Biochemist: A lone phenylalanine stands out in this site, among histidines and charged side chains. The target is an HTH marR-type domain-containing protein from Thermoactinomyces, or possibly one domain of it: MIRDDQMDNLIGLFHQIMALCHLLLREELKKHHLTFSHALVLHFLNVKGASPLVEISKHLDIPLSSLSGMIGRLEEMGMVLRKRDQKDRRIVQIRLTDKSREMIDELSDSQRNKIYAHVKRLNLSSEEMERFIENMQRFIEGVHENRLEKGGTKH

The starting design is an 83-residue minibinder: SKELKKLLKQNKEFAKEMQQLMNQEIKELKEELEEAKKKGNKEEVEHVEEELKEAIEFQAQFSKEMAEILESLEKRLKKEEKQ

Computed backbone of the complex, before any changes:
Amino acid sequence: MIRDDQMDNLIGLFHQIMALCHLLLREELKKHHLTFSHALVLHFLNVKGASPLVEISKHLDIPLSSLSGMIGRLEEMGMVLRKRDQKDRRIVQIRLTDKSREMIDELSDSQRNKIYAHVKRLNLSSEEMERFIENMQRFIEGVHENRLEKGGTKH
Amino acid sequence: SKELKKLLKQNKEFAKEMQQLMNQEIKELKEELEEAKKKGNKEEVEHVEEELKEAIEFQAQFSKEMAEILESLEKRLKKEEKQ
Repeated sequence: MIRDDQMDNLIGLFHQIMALCHLLLREELKKHHLTFSHALVLHFLNVKGASPLVEISKHLDIPLSSLSGMIGRLEEMGMVLRKRDQKDRRIVQIRLTDKSREMIDELSDSQRNKIYAHVKRLNLSSEEMERFIENMQRFIEGVHENRLEKGGTKH
Repeated sequence: SKELKKLLKQNKEFAKEMQQLMNQEIKELKEELEEAKKKGNKEEVEHVEEELKEAIEFQAQFSKEMAEILESLEKRLKKEEKQ
């Protein structure tokens, strides 16, 4: 059903969208004195909740030494809180502050407004938009399943 | 083949525009790094160095992915023109 030229176009569009979104996000992060690596840490904590330092390091594939410095910077900015576990003081638990949740909301609003303007020009019906969203969700779910299997099962 | 020629042209133009934007970003970050070093601001030096590393890594990854896309489209176009 899918033609080869449709697939070529889709692959190119995915790369173009990812590249543009990455640049736009870096522009926004620079306004807040954040690097992309900082944003990855904040996103992880937003999705997973408070987490030990070693768990963040493992999931994001960031060396502990680099991550410790990033957390220090985020703590200075009021974005995270660092706590040592009372029973095992080697474990440092990191959590988001209300300030970081507000900043995440600001970044999300900025991206939403940029995307809204472009999507509105497409003049899609509600039904077309719903199908597009549904298909994107299914695609993303498949990618996540493959990533979870990559490191462990060697399938 | 008209669609493949169009896609190739579109991707080449996009790659050129993105490289221009990335080159400008890297140039500005290098200038910021030199300014931070002159001021002796060690924290700012470390921050800008990380931003510069991220920008260079993104440029390298983008260039690799775009080259693969362009190569694939060129290969397909040659096959269609041969037929």

Structural biologist: All structures and effects of replacements here are inferred by computation, not measured.

Biochemist: In the first step, is binding lost with p.His47Tyr, p.Ala55Glu and p.Arg76His?

Structural biologist: No, it's predicted to be preserved. On the binder's second helix, Tyr47 adds target Thr35 to its loop contacts, and Glu55 gains a hydrogen bond to target His22 and a salt bridge to Arg26. His76 gives up salt bridges to target Asp4 and Asp8, but hydrogen-bonds to the latter. Gains and losses may cancel, and the start remains the working design.

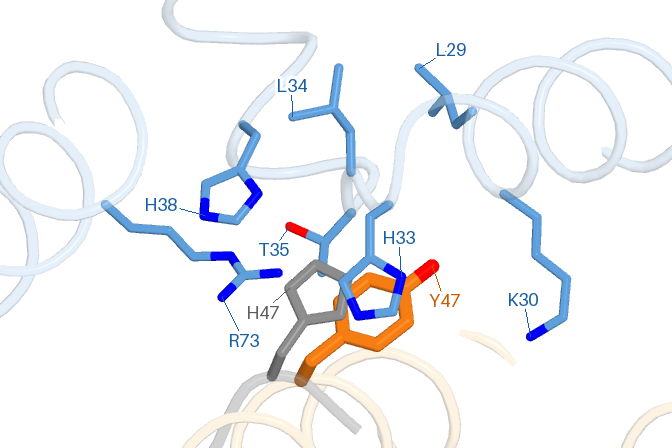
Here p.His47Tyr is shown near target His33, Leu34 and Thr35, with the old side chain gray, the new one orange and target residues blue. Only one of the repeated predictions is pictured each time, with dashes for its possible hydrogen bonds; the text follows the consensus of the predictions, so the two can differ.

Biochemist: Describe how the variant with p.Phe14Leu, p.Leu21Ile and p.Glu51Ile binds compared with the working design.

Structural biologist: Far more weakly, by prediction, with no reliable placement. Binder Phe14 and Leu21, on the first helix, normally cover target Ala19, Leu20 and Leu23, while Glu51 pairs with target Lys30. Altered packing or the missing charge could be responsible.

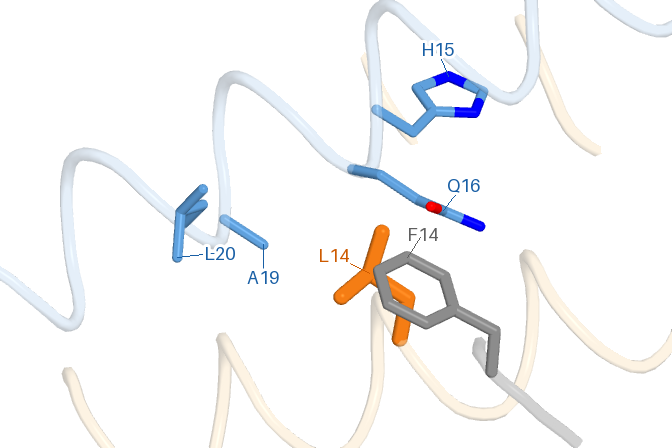
The binder's p.Phe14Leu is drawn with target Gln16, Ala19 and Leu20.

Biochemist: Do p.Ala55Leu and p.Phe58Arg give the target a stronger partner?

Structural biologist: No, a much weaker one is predicted, and its position is uncertain. Binder Ala55 only grazes the target, but Phe58 rests on target Ala19, His22 and Leu23. A positive charge plausibly suits that largely nonpolar patch poorly, though Leu55 may contribute.

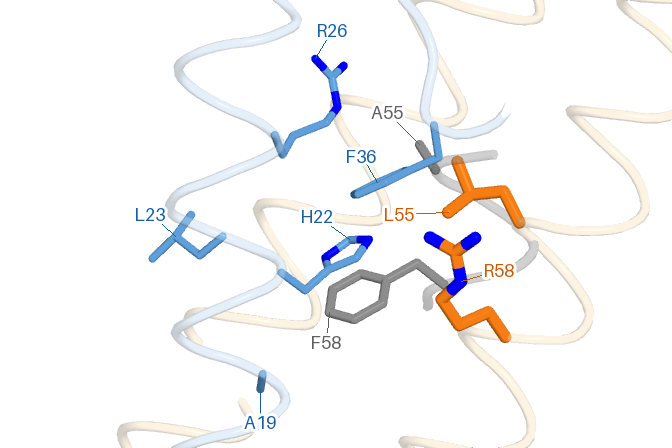
Both p.Phe58Arg and p.Ala55Leu appear with target Ala19, His22, Leu23 and Arg26.

Biochemist: Would p.Glu3Arg, p.Met18Leu and p.Glu54Thr be considered affinity-maturing?

Structural biologist: No, predicted affinity erodes sharply, leaving no dependable structure. Binder Glu3 is peripheral, whereas Met18 lies against target Ala19 and Leu23. Binder Glu54 hydrogen-bonds to the backbone of target Phe36 and Ser37 at the start of a helix, a favorable place for a carboxylate. Threonine probably cannot reach it.

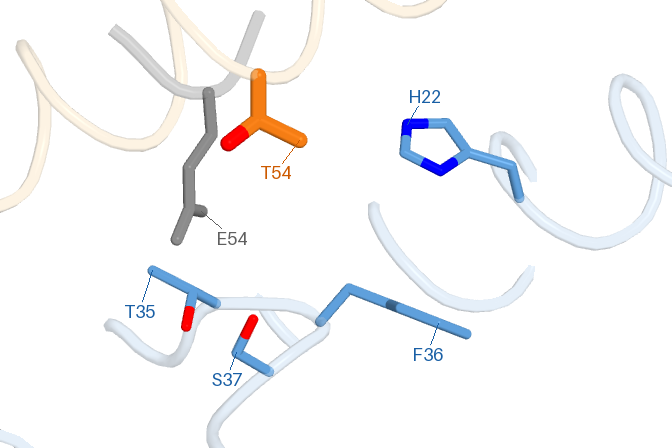
This view shows p.Glu54Thr with target Thr35, Phe36 and Ser37.

Biochemist: Is binding lost with p.Lys39Gln, p.His47Asn and p.Glu74Ile?

Structural biologist: Yes, modelled binding declines. Binder positions 39 and 74 make no lasting target contact before or after. Asn47 merely brushes the loop where histidine packs against target His33 and Leu34, making it the likeliest cause.

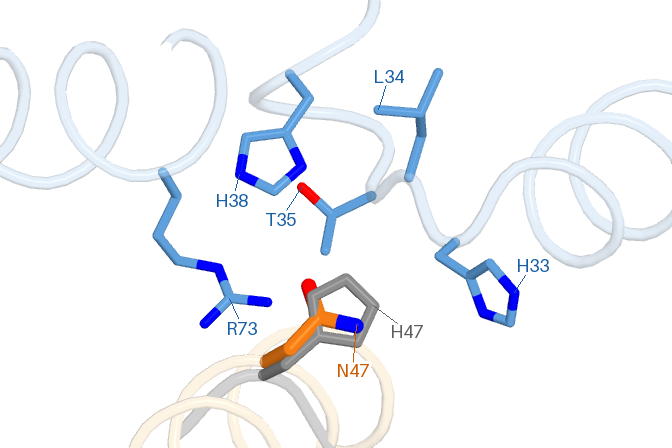
Target His33, Leu34 and Thr35 are drawn beside p.His47Asn.

Biochemist: How does the variant with p.Phe14Gln, p.His47Gln and p.Arg76Tyr compare?

Structural biologist: It's expected to bind much as the working design does, and isn't adopted. Binder Gln14 loses the ring's packing, but Gln47 hydrogen-bonds to the backbone of target His33, and Tyr76 to target Asp8. In this combination, at least, binder Phe14 is dispensable.

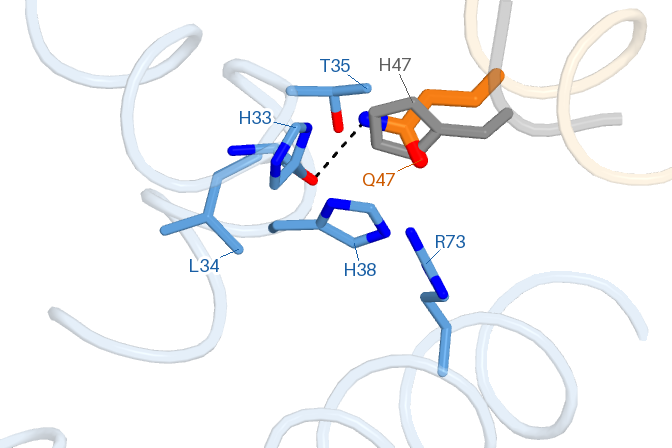
The replacement p.His47Gln is shown with target His33, Leu34 and Thr35.

Biochemist: Do p.His47Tyr and p.Phe58Leu make a stronger partner?

Structural biologist: No, a far weaker one in the prediction, with no trustworthy arrangement. Tyr47 is tolerated in the first step, so suspicion falls on Leu58. Leucine stays hydrophobic, but may not fill the space over target Ala19, His22 and Leu23 as a ring does.

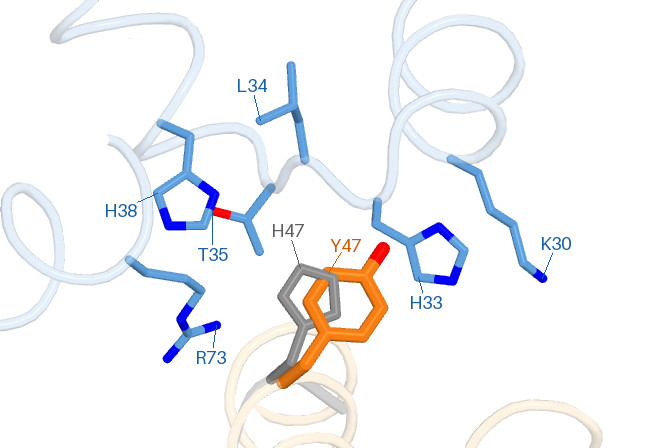
Here p.His47Tyr appears with target His33, Leu34, Thr35 and His38.

Biochemist: Would p.His47Phe, p.Glu65Gln and p.Ile69Val mature affinity?

Structural biologist: No, computed affinity falls. Binder Phe47 keeps the loop contacts and adds target Thr35 and Arg73, and Gln65 still lies on target His15. The shorter Val69 loosens its hold on that histidine, and binder Leu21 leaves target Leu23. No single cause stands out.

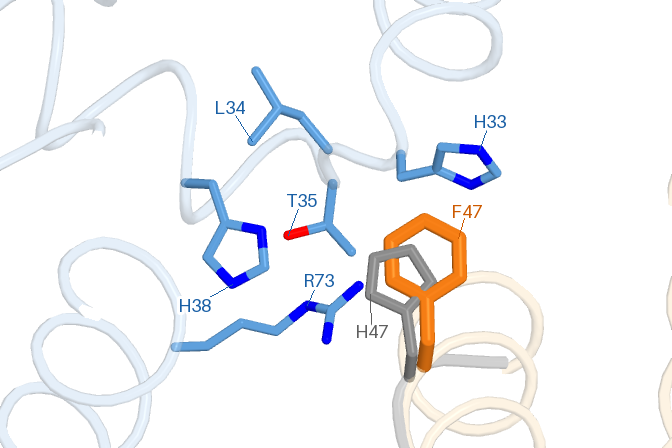
The view shows p.His47Phe with target His33, Leu34, Thr35 and Arg73.

Biochemist: Is binding lost with p.Glu51Asp, p.Glu54Gln and p.Phe62Gly?

Structural biologist: Yes, predicted binding drops steeply, and no convincing complex forms. The replacements shorten the acid that pairs with target Lys30, neutralize the one at target Phe36 and Ser37, and remove a ring from target Ala19. Glycine can also destabilize a helix, so the blame can't be divided.

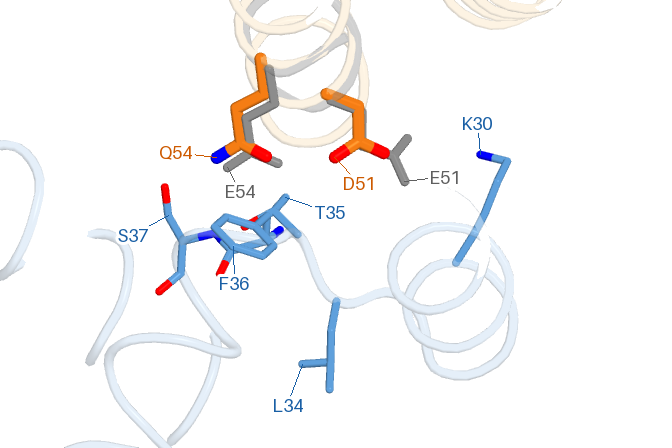
With the variant laid onto the earlier design's pose, p.Glu51Asp and p.Glu54Gln appear beside target Lys30, Phe36 and Ser37.

Biochemist: Describe binding with p.Phe14Leu, p.Glu25Asn and p.Glu65Arg.

Structural biologist: It's predicted to be far weaker, with the placement unresolved. Asn25 cannot keep the salt bridge to target Arg26, and Arg65 reverses the charge beside target His15. Leu14 features in another large decline, but since glutamine is tolerated there, losing the ring is an incomplete explanation.

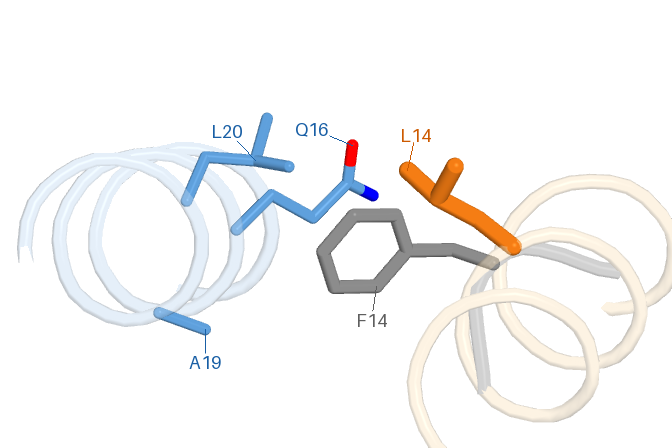
Here p.Phe14Leu is shown with target Gln16, Ala19 and Leu20, the variant laid onto the earlier design's pose.

Biochemist: Does the target gain a stronger partner from p.Leu4Met, p.Met18Ala and p.Glu54Asp?

Structural biologist: No, the expected partner is much weaker and has no secure position. Binder Leu4 is marginal, but Ala18 removes bulk over target Ala19 and Leu23. Asp54 keeps the charge with less reach, hinting that length matters at target Phe36 and Ser37.

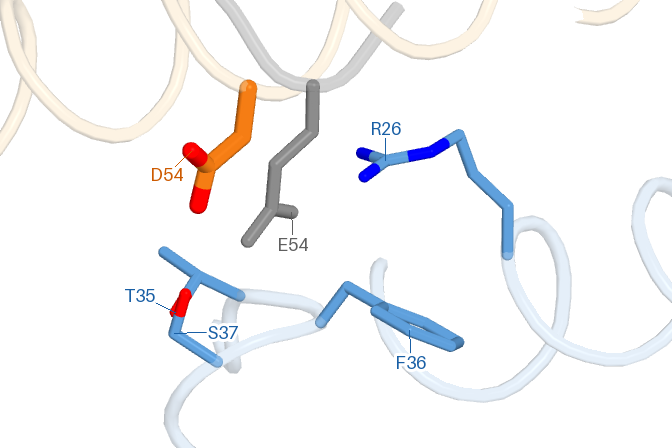
Target Arg26, Phe36 and Ser37 accompany p.Glu54Asp.

Biochemist: Would p.Ala55Glu, p.Ile69Val and p.Arg76His count as affinity-maturing?

Structural biologist: Yes, they mature predicted affinity, and this becomes the working design. Glu55 again engages target His22 and Arg26, while His76 packs against target Asp4 and Asp5 and hydrogen-bonds to Asp8. Val69 shifts from target His15 to Ile11 and Gly12, and binder Ser72 gains a hydrogen bond to target Asp8. Each replacement has already appeared in a neutral or poorer variant, so the combination seems to matter.

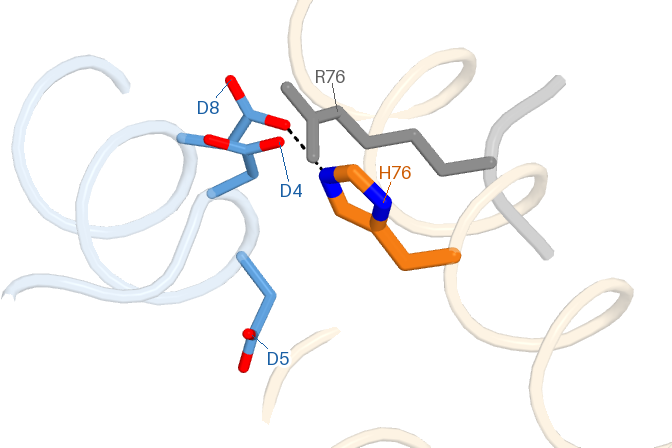
The replacement p.Arg76His is drawn with target Asp4, Asp5 and Asp8.

Biochemist: From that design, is binding lost with p.Met18His, p.Phe58Leu and p.Val69Ile?

Structural biologist: Yes, computed binding falls drastically, without a credible complex. Ile69 simply restores the starting residue. More likely causes are polar His18, where methionine covers target Ala19, Leu20 and Leu23, and the loss of the ring from target Ala19 and His22.

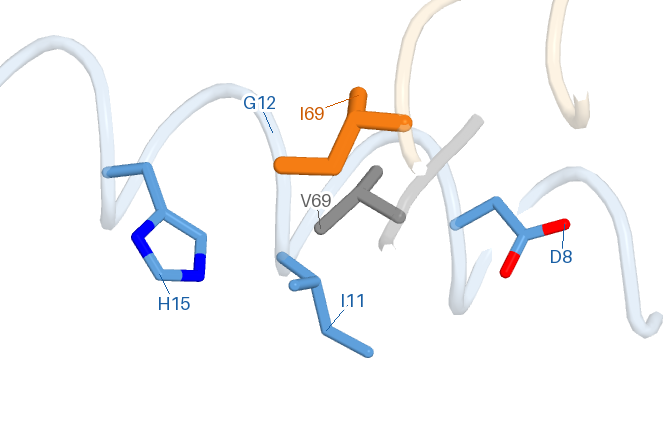
This view shows p.Val69Ile with target Ile11, Gly12 and His15.

Biochemist: How does the variant with p.Leu4Pro, p.Glu46Asp and p.Glu54Ile bind?

Structural biologist: Far more weakly than the working design, as modelled. Pro4 loses contact with target Asp5, and Asp46 meets target Ser66, outside the usual site, suggesting a shifted binder. Ile54's side chain can make neither the hydrogen bonds to target Phe36 and Ser37 nor the salt bridge that Glu54 now forms with target Arg26.

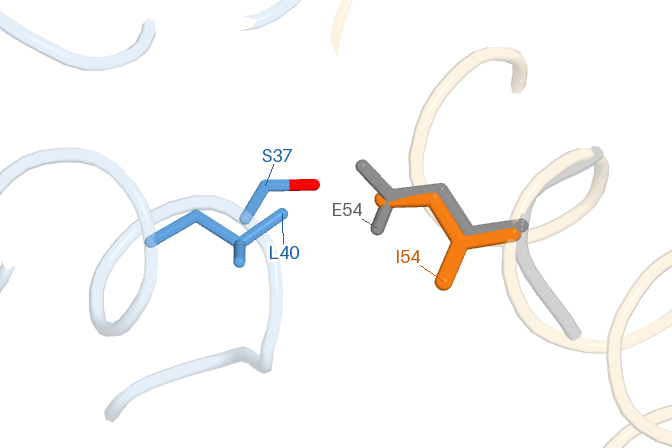
With the old binder laid onto the new pose, p.Glu54Ile appears near target Ser37 and Leu40.

Biochemist: Do p.Glu25Pro, p.Glu32Tyr and p.Glu54Lys give a stronger partner?

Structural biologist: No, a weaker one is predicted. All remove acids that pair with target Arg26 or Lys30, although binder Glu28 picks up the lysine. Lys54 only skims target Ser37, and Pro25 may distort the binder's first helix.

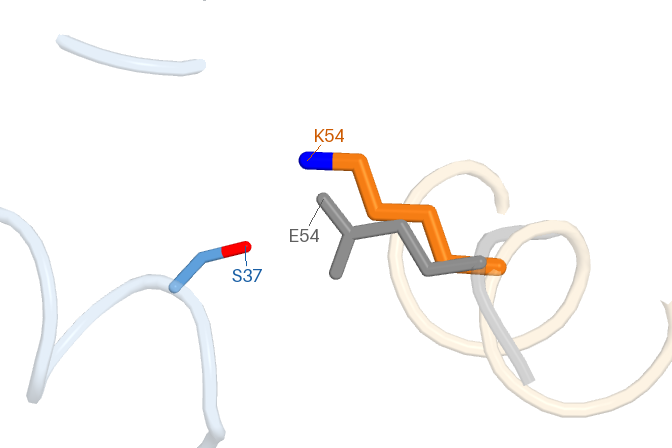
Here p.Glu54Lys is shown near target Ser37, with the old binder laid onto the new pose.

Biochemist: Would p.Leu7Ala and p.Glu65Gly mature affinity?

Structural biologist: Yes, predicted affinity rises, and both enter the working design. Ala7 still touches target Asn9. Gly65 gives up a hydrogen bond and packing with target His15, but binder Met66 now lies against that ring, and binder Gln10 hydrogen-bonds to target Gln16. Smaller side chains may let their neighbors settle closer, though neither replacement is tested alone.

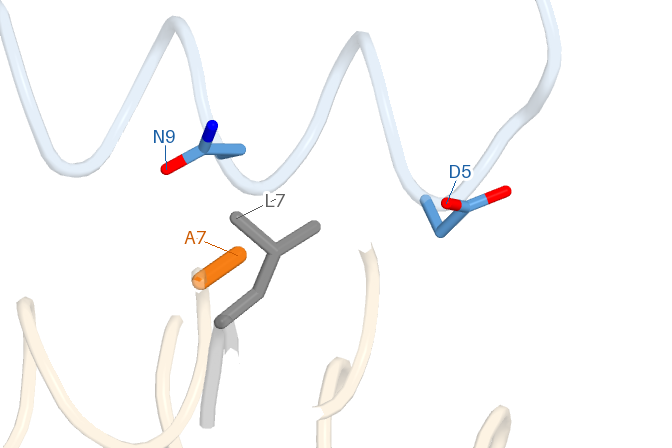
The binder's p.Leu7Ala appears with target Asp5 and Asn9.

Biochemist: Is binding lost with p.Gln10Tyr and p.His76Glu?

Structural biologist: Yes, expected binding declines. Tyr10 keeps the hydrogen bond to target Gln16 and adds packing. Binder Glu76, however, loses the bond to target Asp8 and brings negative charge close to Asp4. Repulsion is the likely cause, since arginine, histidine and tyrosine are all tolerated there.

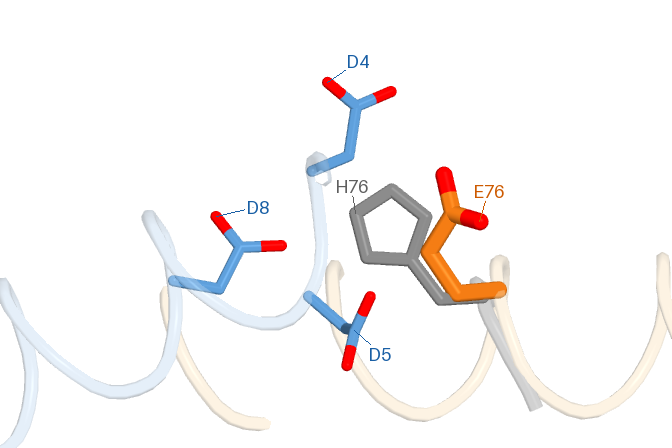
The replacement p.His76Glu is shown with target Asp4, Asp5 and Asp8.

Biochemist: Which design is best overall?

Structural biologist: The one carrying p.Leu7Ala, p.Ala55Glu, p.Glu65Gly, p.Ile69Val and p.Arg76His. Its interface is confidently modelled, and its predicted binding is far better than the start's: SKELKKALKQNKEFAKEMQQLMNQEIKELKEELEEAKKKGNKEEVEHVEEELKEEIEFQAQFSKGMAEVLESLEKHLKKEEKQ

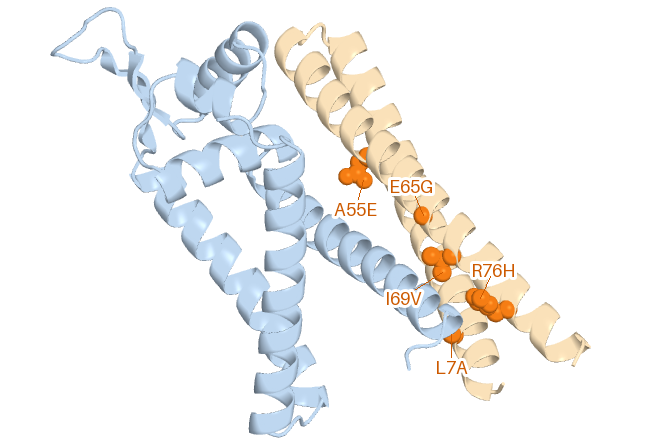
The whole final complex shows the target pale blue, the binder pale orange and the side chains that differ from the start as orange spheres.

Biochemist: What does this target want from a binder?

Structural biologist: The predictions favor a hydrophobic center, with binder Phe58, Phe62, Met18 and Phe14 around target Ala19, although Phe14 can give way to glutamine. Beside it they favor glutamates: binder Glu54 at the backbone of target Phe36 and Ser37, and Glu32, Glu51 and Glu55 facing target Lys30, Arg26 and His22. Binder His47 suits the target's loop, where tyrosine and glutamine also seem acceptable.

Toward the target's N-terminus, they favor small residues at binder positions 7, 65 and 69, Met66 against target His15, and a hydrogen-bond donor at binder position 76.

They disfavor an acid facing the target's aspartates, and every variant that replaces binder Met18, Glu54 or Phe58 fares worse. Since those replacements always come with others, these are inferences from recurring patterns.